# A minibinder against a Solanum RNase H family protein

The target is an RNase H family protein from Solanum, possibly a single domain of it.

Target sequence: MEVMKNFTESQDKRIGSSIEKMGDRDRSDVRGQVYSILESPVFELYTTEQRIKAAMILCKDDKKMELFLRMGEHDRQTMMWMAVHDKL

Starting minibinder, 67 residues: SERRRAHAAQLRMLQSLGLPTPEEGRAVQRLLDESEVVEPGTEAEDELIERMADLARQIKARVEANS

Predicted structure:
Amino acid sequence: MEVMKNFTESQDKRIGSSIEKMGDRDRSDVRGQVYSILESPVFELYTTEQRIKAAMILCKDDKKMELFLRMGEHDRQTMMWMAVHDKL
Amino acid sequence: SERRRAHAAQLRMLQSLGLPTPEEGRAVQRLLDESEVVEPGTEAEDELIERMADLARQIKARVEANS
């Protein structure tokens, strides 16, 4: 009987640790919430292109998404401005 | 109203970042002051919302043109 060595578990743990910290379903829900806020009347003075740009910048970084969701209204305005103008 | 509050928040953000010129900053403060006292649901509120939006667009366009 041959026992197959599962040597890749160490690398899987590092990748799995990142995924386990925020699961795929939870990450998708967070992205949906960020985009929902960016589509709200709060940001109606931005163009569609600017809102999409900000969404892409915010949603590729879990830390930025979590901060954006926890911020108050003034800080969200600042972070949106910074995202649109490449200051993040 | 939600639009009035949102436009006020945007104008305050621009002020906090030091983006308005002195003349624009005075105009921002006048509109923010009017926003505190305008009666909700009136034509006066609607006109104020449009003036706030126009000023915010003006400041953003100037800043973007200079970047």

The site combines a target loop, carrying Val42, Glu44, Leu45 and Tyr46, with a helical surface that includes Gln50, Glu73, Gln77, Thr78, Trp81 and His85. Binder helix 1 runs from that loop to Trp81, while helix 3 reaches from Leu45 to His85. All structures and binding effects here are computed estimates, and none has been tested by experiment. Each mutant is built on the running best, initially the starting design, and compared with it.

## Helix 3 at Gln50 and His85

The first mutant is Arg3Glu/Met13Gln/Glu64Arg. Predicted call: greatly reduces binding. The model cannot place it reliably. In the starting design, binder Arg3 forms a salt bridge with target Glu44, Met13 rests against target Gln77, Thr78 and Trp81, and Glu64 hydrogen-bonds to target Gln50 and His85. Either charge reversal, or the polar replacement for methionine, could be responsible.

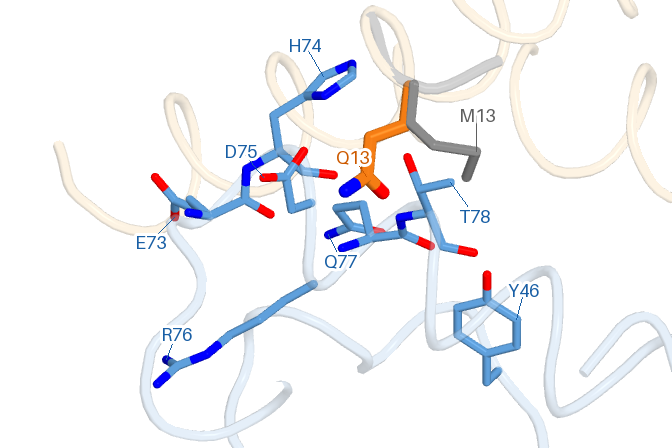
Met13Gln overlaid on the earlier pose near target Gln77 and Thr78, with the old side chain gray, the new one orange and target residues blue. These views use one predicted model apiece and draw its polar contacts as dashes; only those that persist from model to model count as bonds in the text.

The Glu2Phe/Ser16Tyr/Glu64Gln mutant shows sharply reduced predicted binding, with no dependable docking. Binder Glu2 and Ser16 only graze target Pro41 and His74, respectively. Large rings may fit these edges poorly, or Glu64 may need its charge beside target His85.

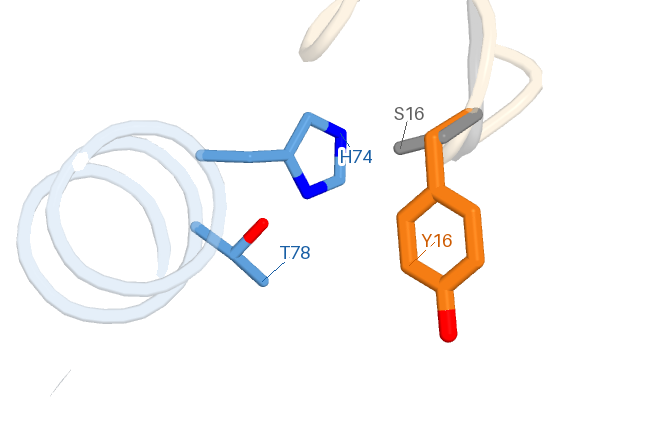
Ser16Tyr on the earlier pose, with target His74 and Thr78.

Change: Arg57Ser/Val63His/Glu64Lys. Predicted verdict: strongly destabilizing for binding. No clear complex emerges. The mutations shorten a side chain lying against target Leu45, put a polar ring beside Trp81 and reverse the charge facing Gln50 and His85. Every mutant so far replaces binder Glu64, which suggests that it matters without isolating it.

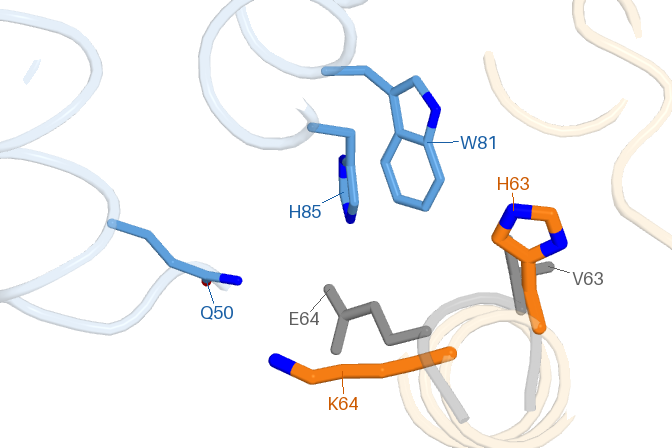
Glu64Lys and Val63His on the earlier pose, with target Gln50, Trp81 and His85.

## Around Trp81

With Leu17Arg/Val63Ala, the binder's modelled hold on the target loosens greatly, and its placement becomes uncertain. Both original side chains touch target Trp81, one from helix 1 and one from helix 3. Together, the mutations may leave too little nonpolar cover on the indole ring.

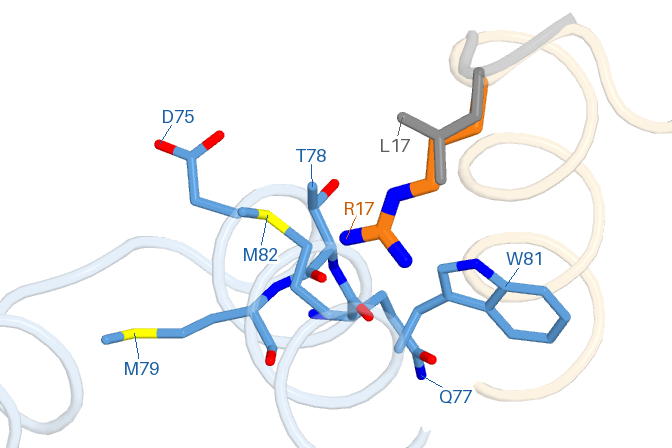
Leu17Arg on the earlier pose, with target Thr78, Trp81 and Met82.

Next is Leu14Phe/Val63Ala. Predicted call: greatly reduces binding. Binder Leu14 is another neighbor of target Trp81, but there is no trustworthy structure to show where the new ring goes. Val63Ala is shared with the previous mutant, making the loss of valine's branched side chain a reasonable suspect.

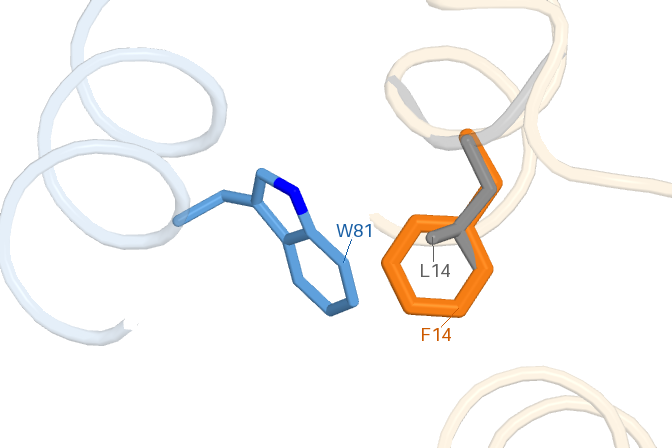
Leu14Phe on the earlier pose, with target Trp81.

## Helix 1 along Glu44, Leu45 and Gln77

The Arg3Leu/Gln10Leu mutant shows much weaker computed binding and has no settled orientation. Binder Gln10 ordinarily lies against target Leu45 and Gln77. Leucine is similar in size to glutamine, but at position 3 it cannot replace the salt bridge to target Glu44.

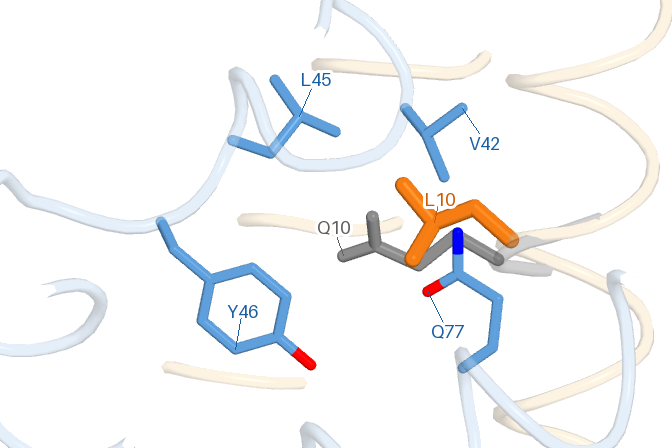
Gln10Leu on the earlier pose, with target Leu45, Tyr46 and Gln77.

Change: His7Phe/Gln10Leu. Predicted verdict: stabilizing for binding. Binder Phe7 gives up histidine's hydrogen bond to target Glu44 but still packs against Glu44 and Leu45, while Leu10 keeps only the contact with target Gln77. Elsewhere, binder Lys60 moves its hydrogen bond from the target Leu45 backbone to Gln50, binder Ala53 leaves Leu45, and Arg3 loses its packing against Glu44 but keeps the salt bridge.

The contacts alone do not explain the gain, though nonpolar side chains may be easier to bury here. Since Gln10Leu is tolerated, Arg3Leu probably accounts for the previous loss. Both mutations carry forward into the new running best.

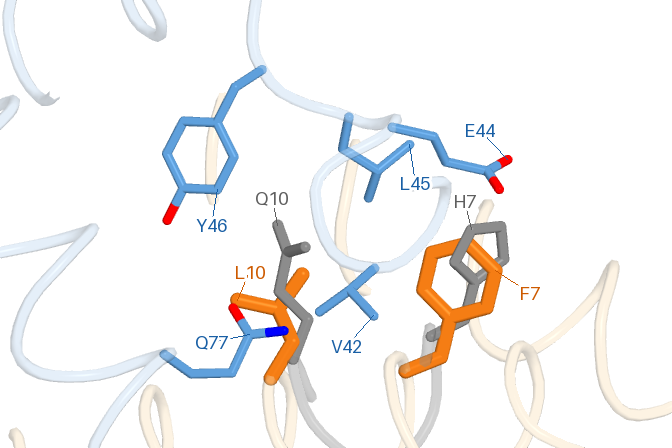
Gln10Leu and His7Phe with target Glu44, Leu45 and Gln77.

With Arg5Asn/Met13Gln, the predicted hold loosens greatly, leaving no reliable pose. Asparagine cannot supply binder Arg5's salt bridge to target Glu73, and glutamine brings an amide to where Met13 meets target Gln77, Thr78 and Trp81. Either change could be costly.

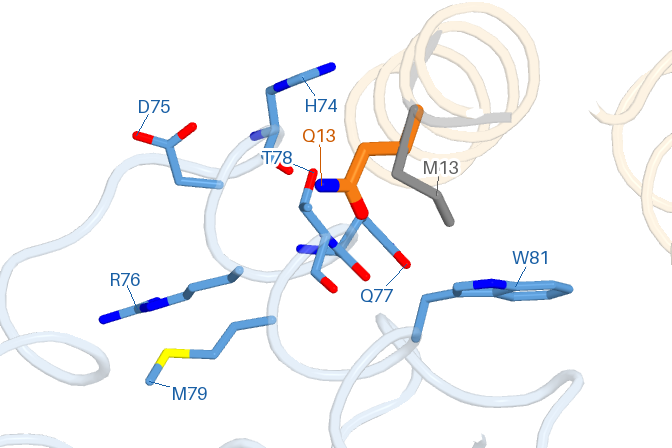
Met13Gln on the earlier pose, with target Gln77, Thr78 and Trp81.

Now for Arg3Asn/Phe7Tyr/Arg12Thr. Predicted call: greatly reduces binding. The docking is unresolved. Binder Arg12 only brushes target His74, so likelier causes are the loss of Arg3's charge opposite target Glu44 or the added hydroxyl near Glu44 and Leu45.

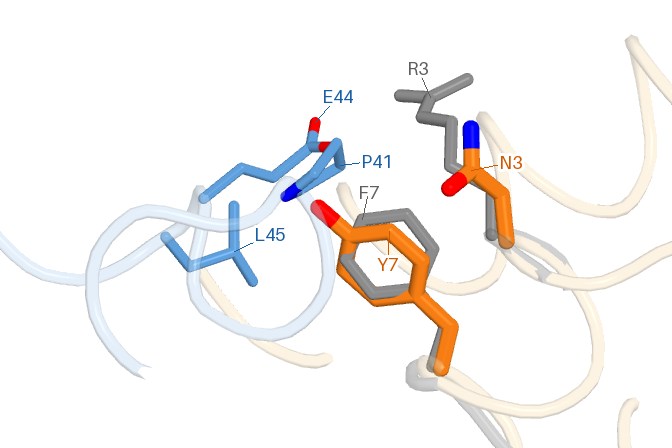
Phe7Tyr and Arg3Asn on the earlier pose, with target Pro41, Glu44 and Leu45.

The Phe7Lys/Ser16Gln mutant shows far weaker predicted binding and cannot be placed with confidence. Lysine could in principle pair with target Glu44, but it lacks the flat face that Phe7 offers to Glu44 and Leu45. Since binder Ser16 hardly reaches the target, losing the ring seems the likelier cause.

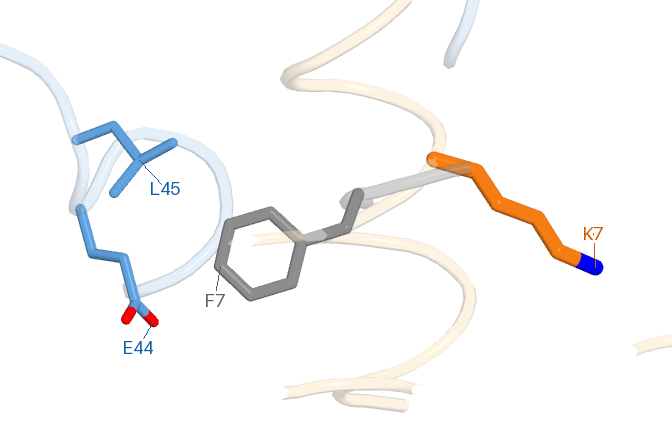
Phe7Lys on the earlier pose, with target Glu44 and Leu45.

## Both helices, from Leu45 to Trp81

Change: Arg57Ile/Lys60Tyr. Predicted verdict: strongly destabilizing for binding. The complex is poorly defined. In the running best, Arg57 leans on target Leu45, while Lys60 lies along target Tyr46 and Trp81 and hydrogen-bonds to Gln50. A branched side chain and a rigid ring may be unable to follow these long, flexible ones.

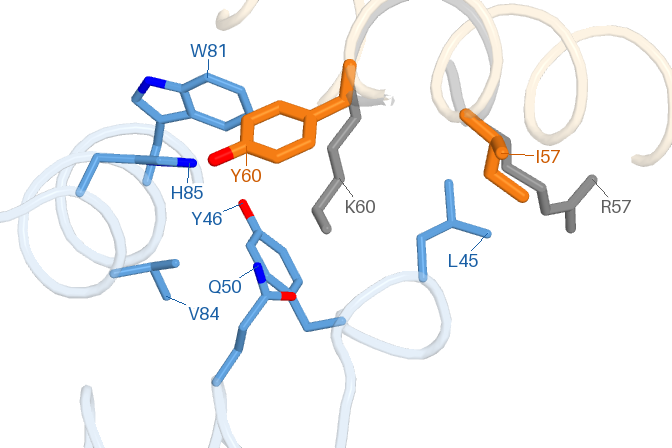
Lys60Tyr and Arg57Ile on the earlier pose, with target Leu45, Tyr46, Gln50 and Trp81.

With Leu14Phe/Leu17Arg/Pro20Val, the modelled hold tightens. Binder Phe14 keeps the contact with target Trp81, and Arg17 lies against target Met82 where leucine touched Trp81. Loop position 20 makes no lasting contact before or after, and binder Lys60 gains packing against target Leu45.

Phenylalanine may cover the indole better, freeing arginine's long chain to reach the methionine, but no mutation is isolated. Leu14Phe and Leu17Arg each fared badly alongside Val63Ala, which adds to the suspicion of that mutation, although the background differs. All three mutations carry forward into the new running best.

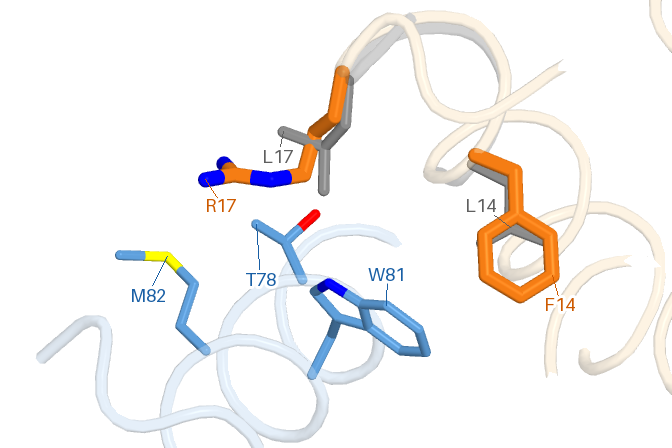
Leu17Arg and Leu14Phe with target Thr78, Trp81 and Met82.

Next comes Leu10Asn/Pro40Asp. Predicted call: greatly reduces binding. Binder Asn10 touches target Leu45 instead of Gln77, and binder Glu2, Met13 and Arg57 lose their contacts with target Val42, Thr78 and Leu45, respectively. The short polar side chain may shift how the binder sits. Position 40 has no steady contact either way, but removing its proline could alter the binder's loop.

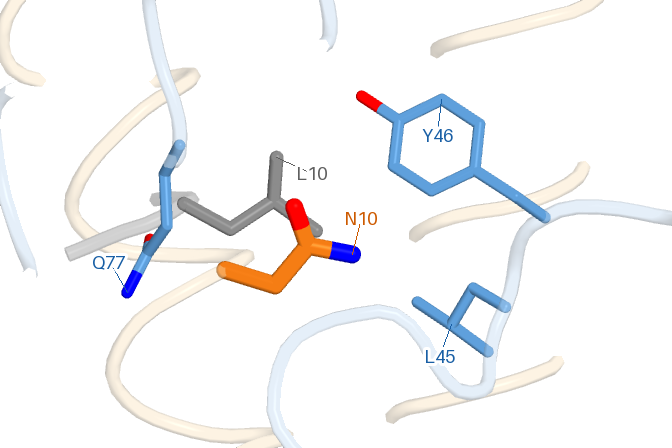
Leu10Asn with target Leu45, Tyr46 and Gln77.

The Phe7Gln/Leu19Phe mutant shows greatly reduced computed binding, without a convincing pose. Binder position 7 again loses its ring against target Glu44 and Leu45, consistent with a preference for an aromatic there. A bulkier residue at loop position 19 could also crowd target Trp81.

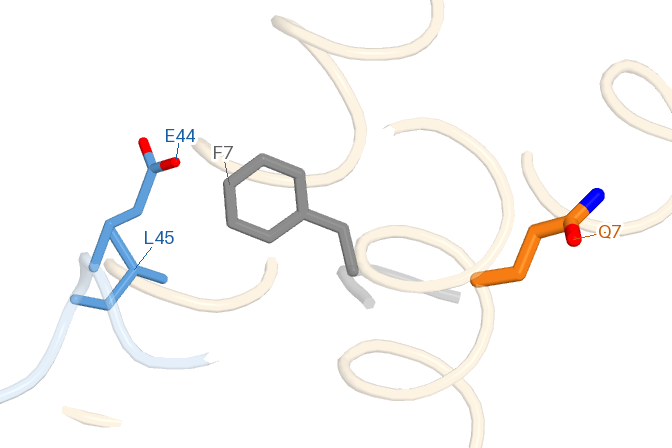
Phe7Gln on the earlier pose, with target Glu44 and Leu45.

## The binder's N-terminus and the loop after helix 1

Change: Glu2Arg/Arg3Phe. Predicted verdict: strongly destabilizing for binding. No firm placement results. In the running best, Glu2 rests on target Val42 and Arg3 pairs with target Glu44. An arginine one position earlier points in a different direction around the helix and apparently cannot stand in for Arg3.

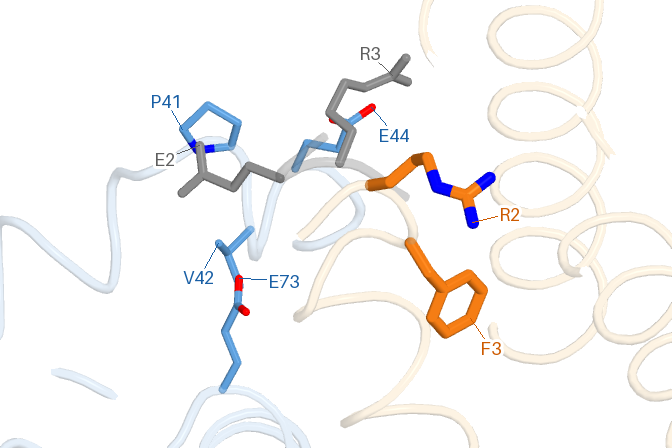
Glu2Arg and Arg3Phe on the earlier pose, with target Pro41, Val42 and Glu44.

With Glu2Trp/Phe14Asn, the expected hold loosens greatly, and the binding mode is uncertain. Small, polar asparagine removes the aromatic surface facing target Trp81. That is a plausible cause, though tryptophan may also be too bulky beside target Val42.

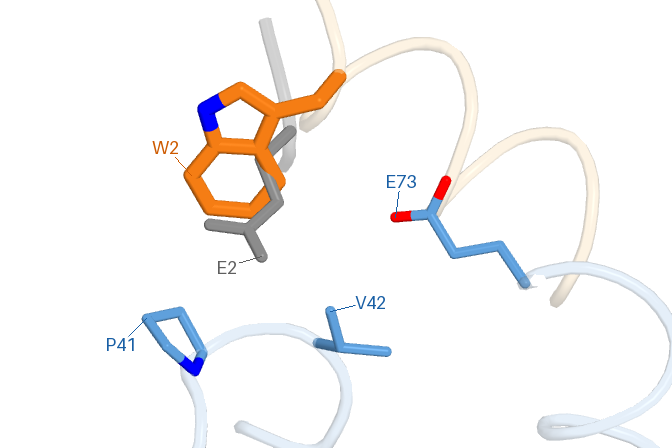
Glu2Trp on the earlier pose, with target Pro41, Val42 and Glu73.

On to Leu10Tyr/Leu19Glu/Lys60Gln. Predicted call: greatly reduces binding. The new contacts cannot be assigned reliably. The mutant adds bulk against target Gln77, places a negative charge by Trp81 and replaces the lysine that spans target Leu45, Tyr46, Gln50 and Trp81. These effects cannot be separated.

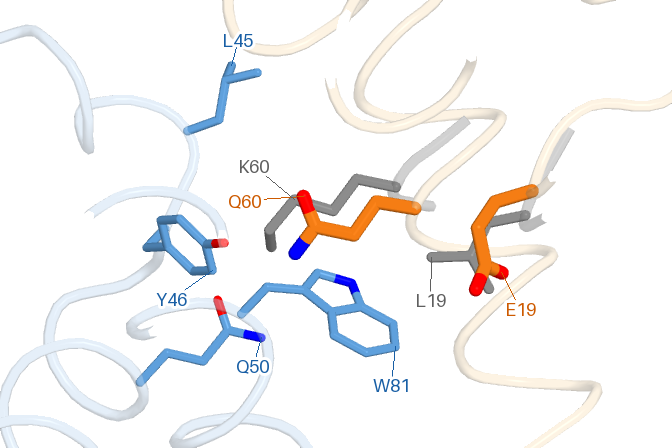
Lys60Gln and Leu19Glu with target Leu45, Tyr46, Gln50 and Trp81.

The Glu2Met/Leu19Val mutant shows essentially unchanged predicted binding. Binder Met2 keeps target Val42 and adds Pro41. Val19 loses steady contact with target Trp81, while binder Arg17 gains it. These shifts may offset one another, and neither mutation is carried forward.

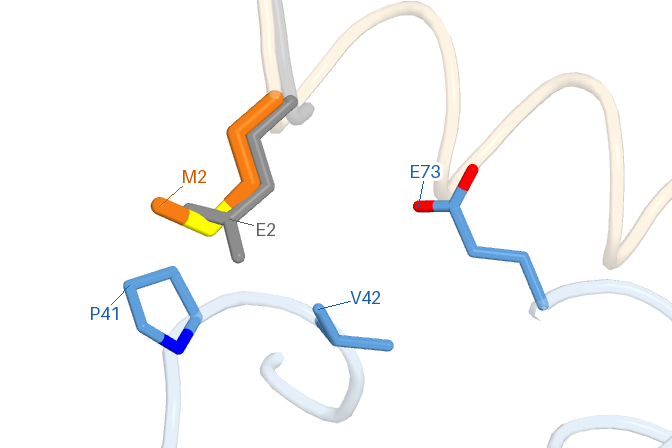
Glu2Met with target Pro41, Val42 and Glu73.

## The whole interface

The best design overall is His7Phe/Gln10Leu/Leu14Phe/Leu17Arg/Pro20Val. It is predicted to bind far better than the starting design, and its interface is modelled with confidence.

Final sequence: SERRRAFAALLRMFQSRGLVTPEEGRAVQRLLDESEVVEPGTEAEDELIERMADLARQIKARVEANS

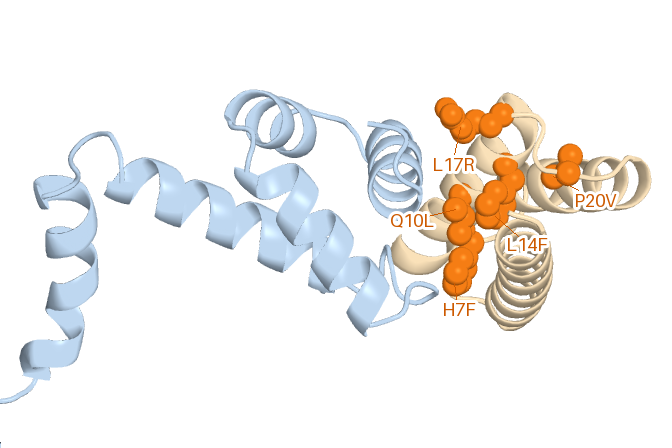
The final complex, with the target pale blue, the binder pale orange and side chains that differ from the start as orange spheres.

The predictions favor a nonpolar face on binder helix 1: Phe7 against target Glu44 and Leu45, Leu10 against Gln77, and Met13 and Phe14 against Trp81. Binder Val63 adds branched hydrophobic cover on that tryptophan, and the long Arg17 side chain extends the interface to target Met82.

Around this face, they favor keeping the charged binder residues: Arg3 for target Glu44, Arg5 for Glu73, a flexible Lys60 reaching Gln50, and Glu64 for Gln50 and His85. Binder positions 2 and 19 appear to allow some latitude, accepting methionine and valine together.

Because every mutant combines mutations, these preferences remain inferences. The changes to avoid, going by the predictions, are removing Arg3 or Glu64, shrinking Val63, replacing Lys60, and putting polar side chains at binder positions 7, 10, 13 or 14.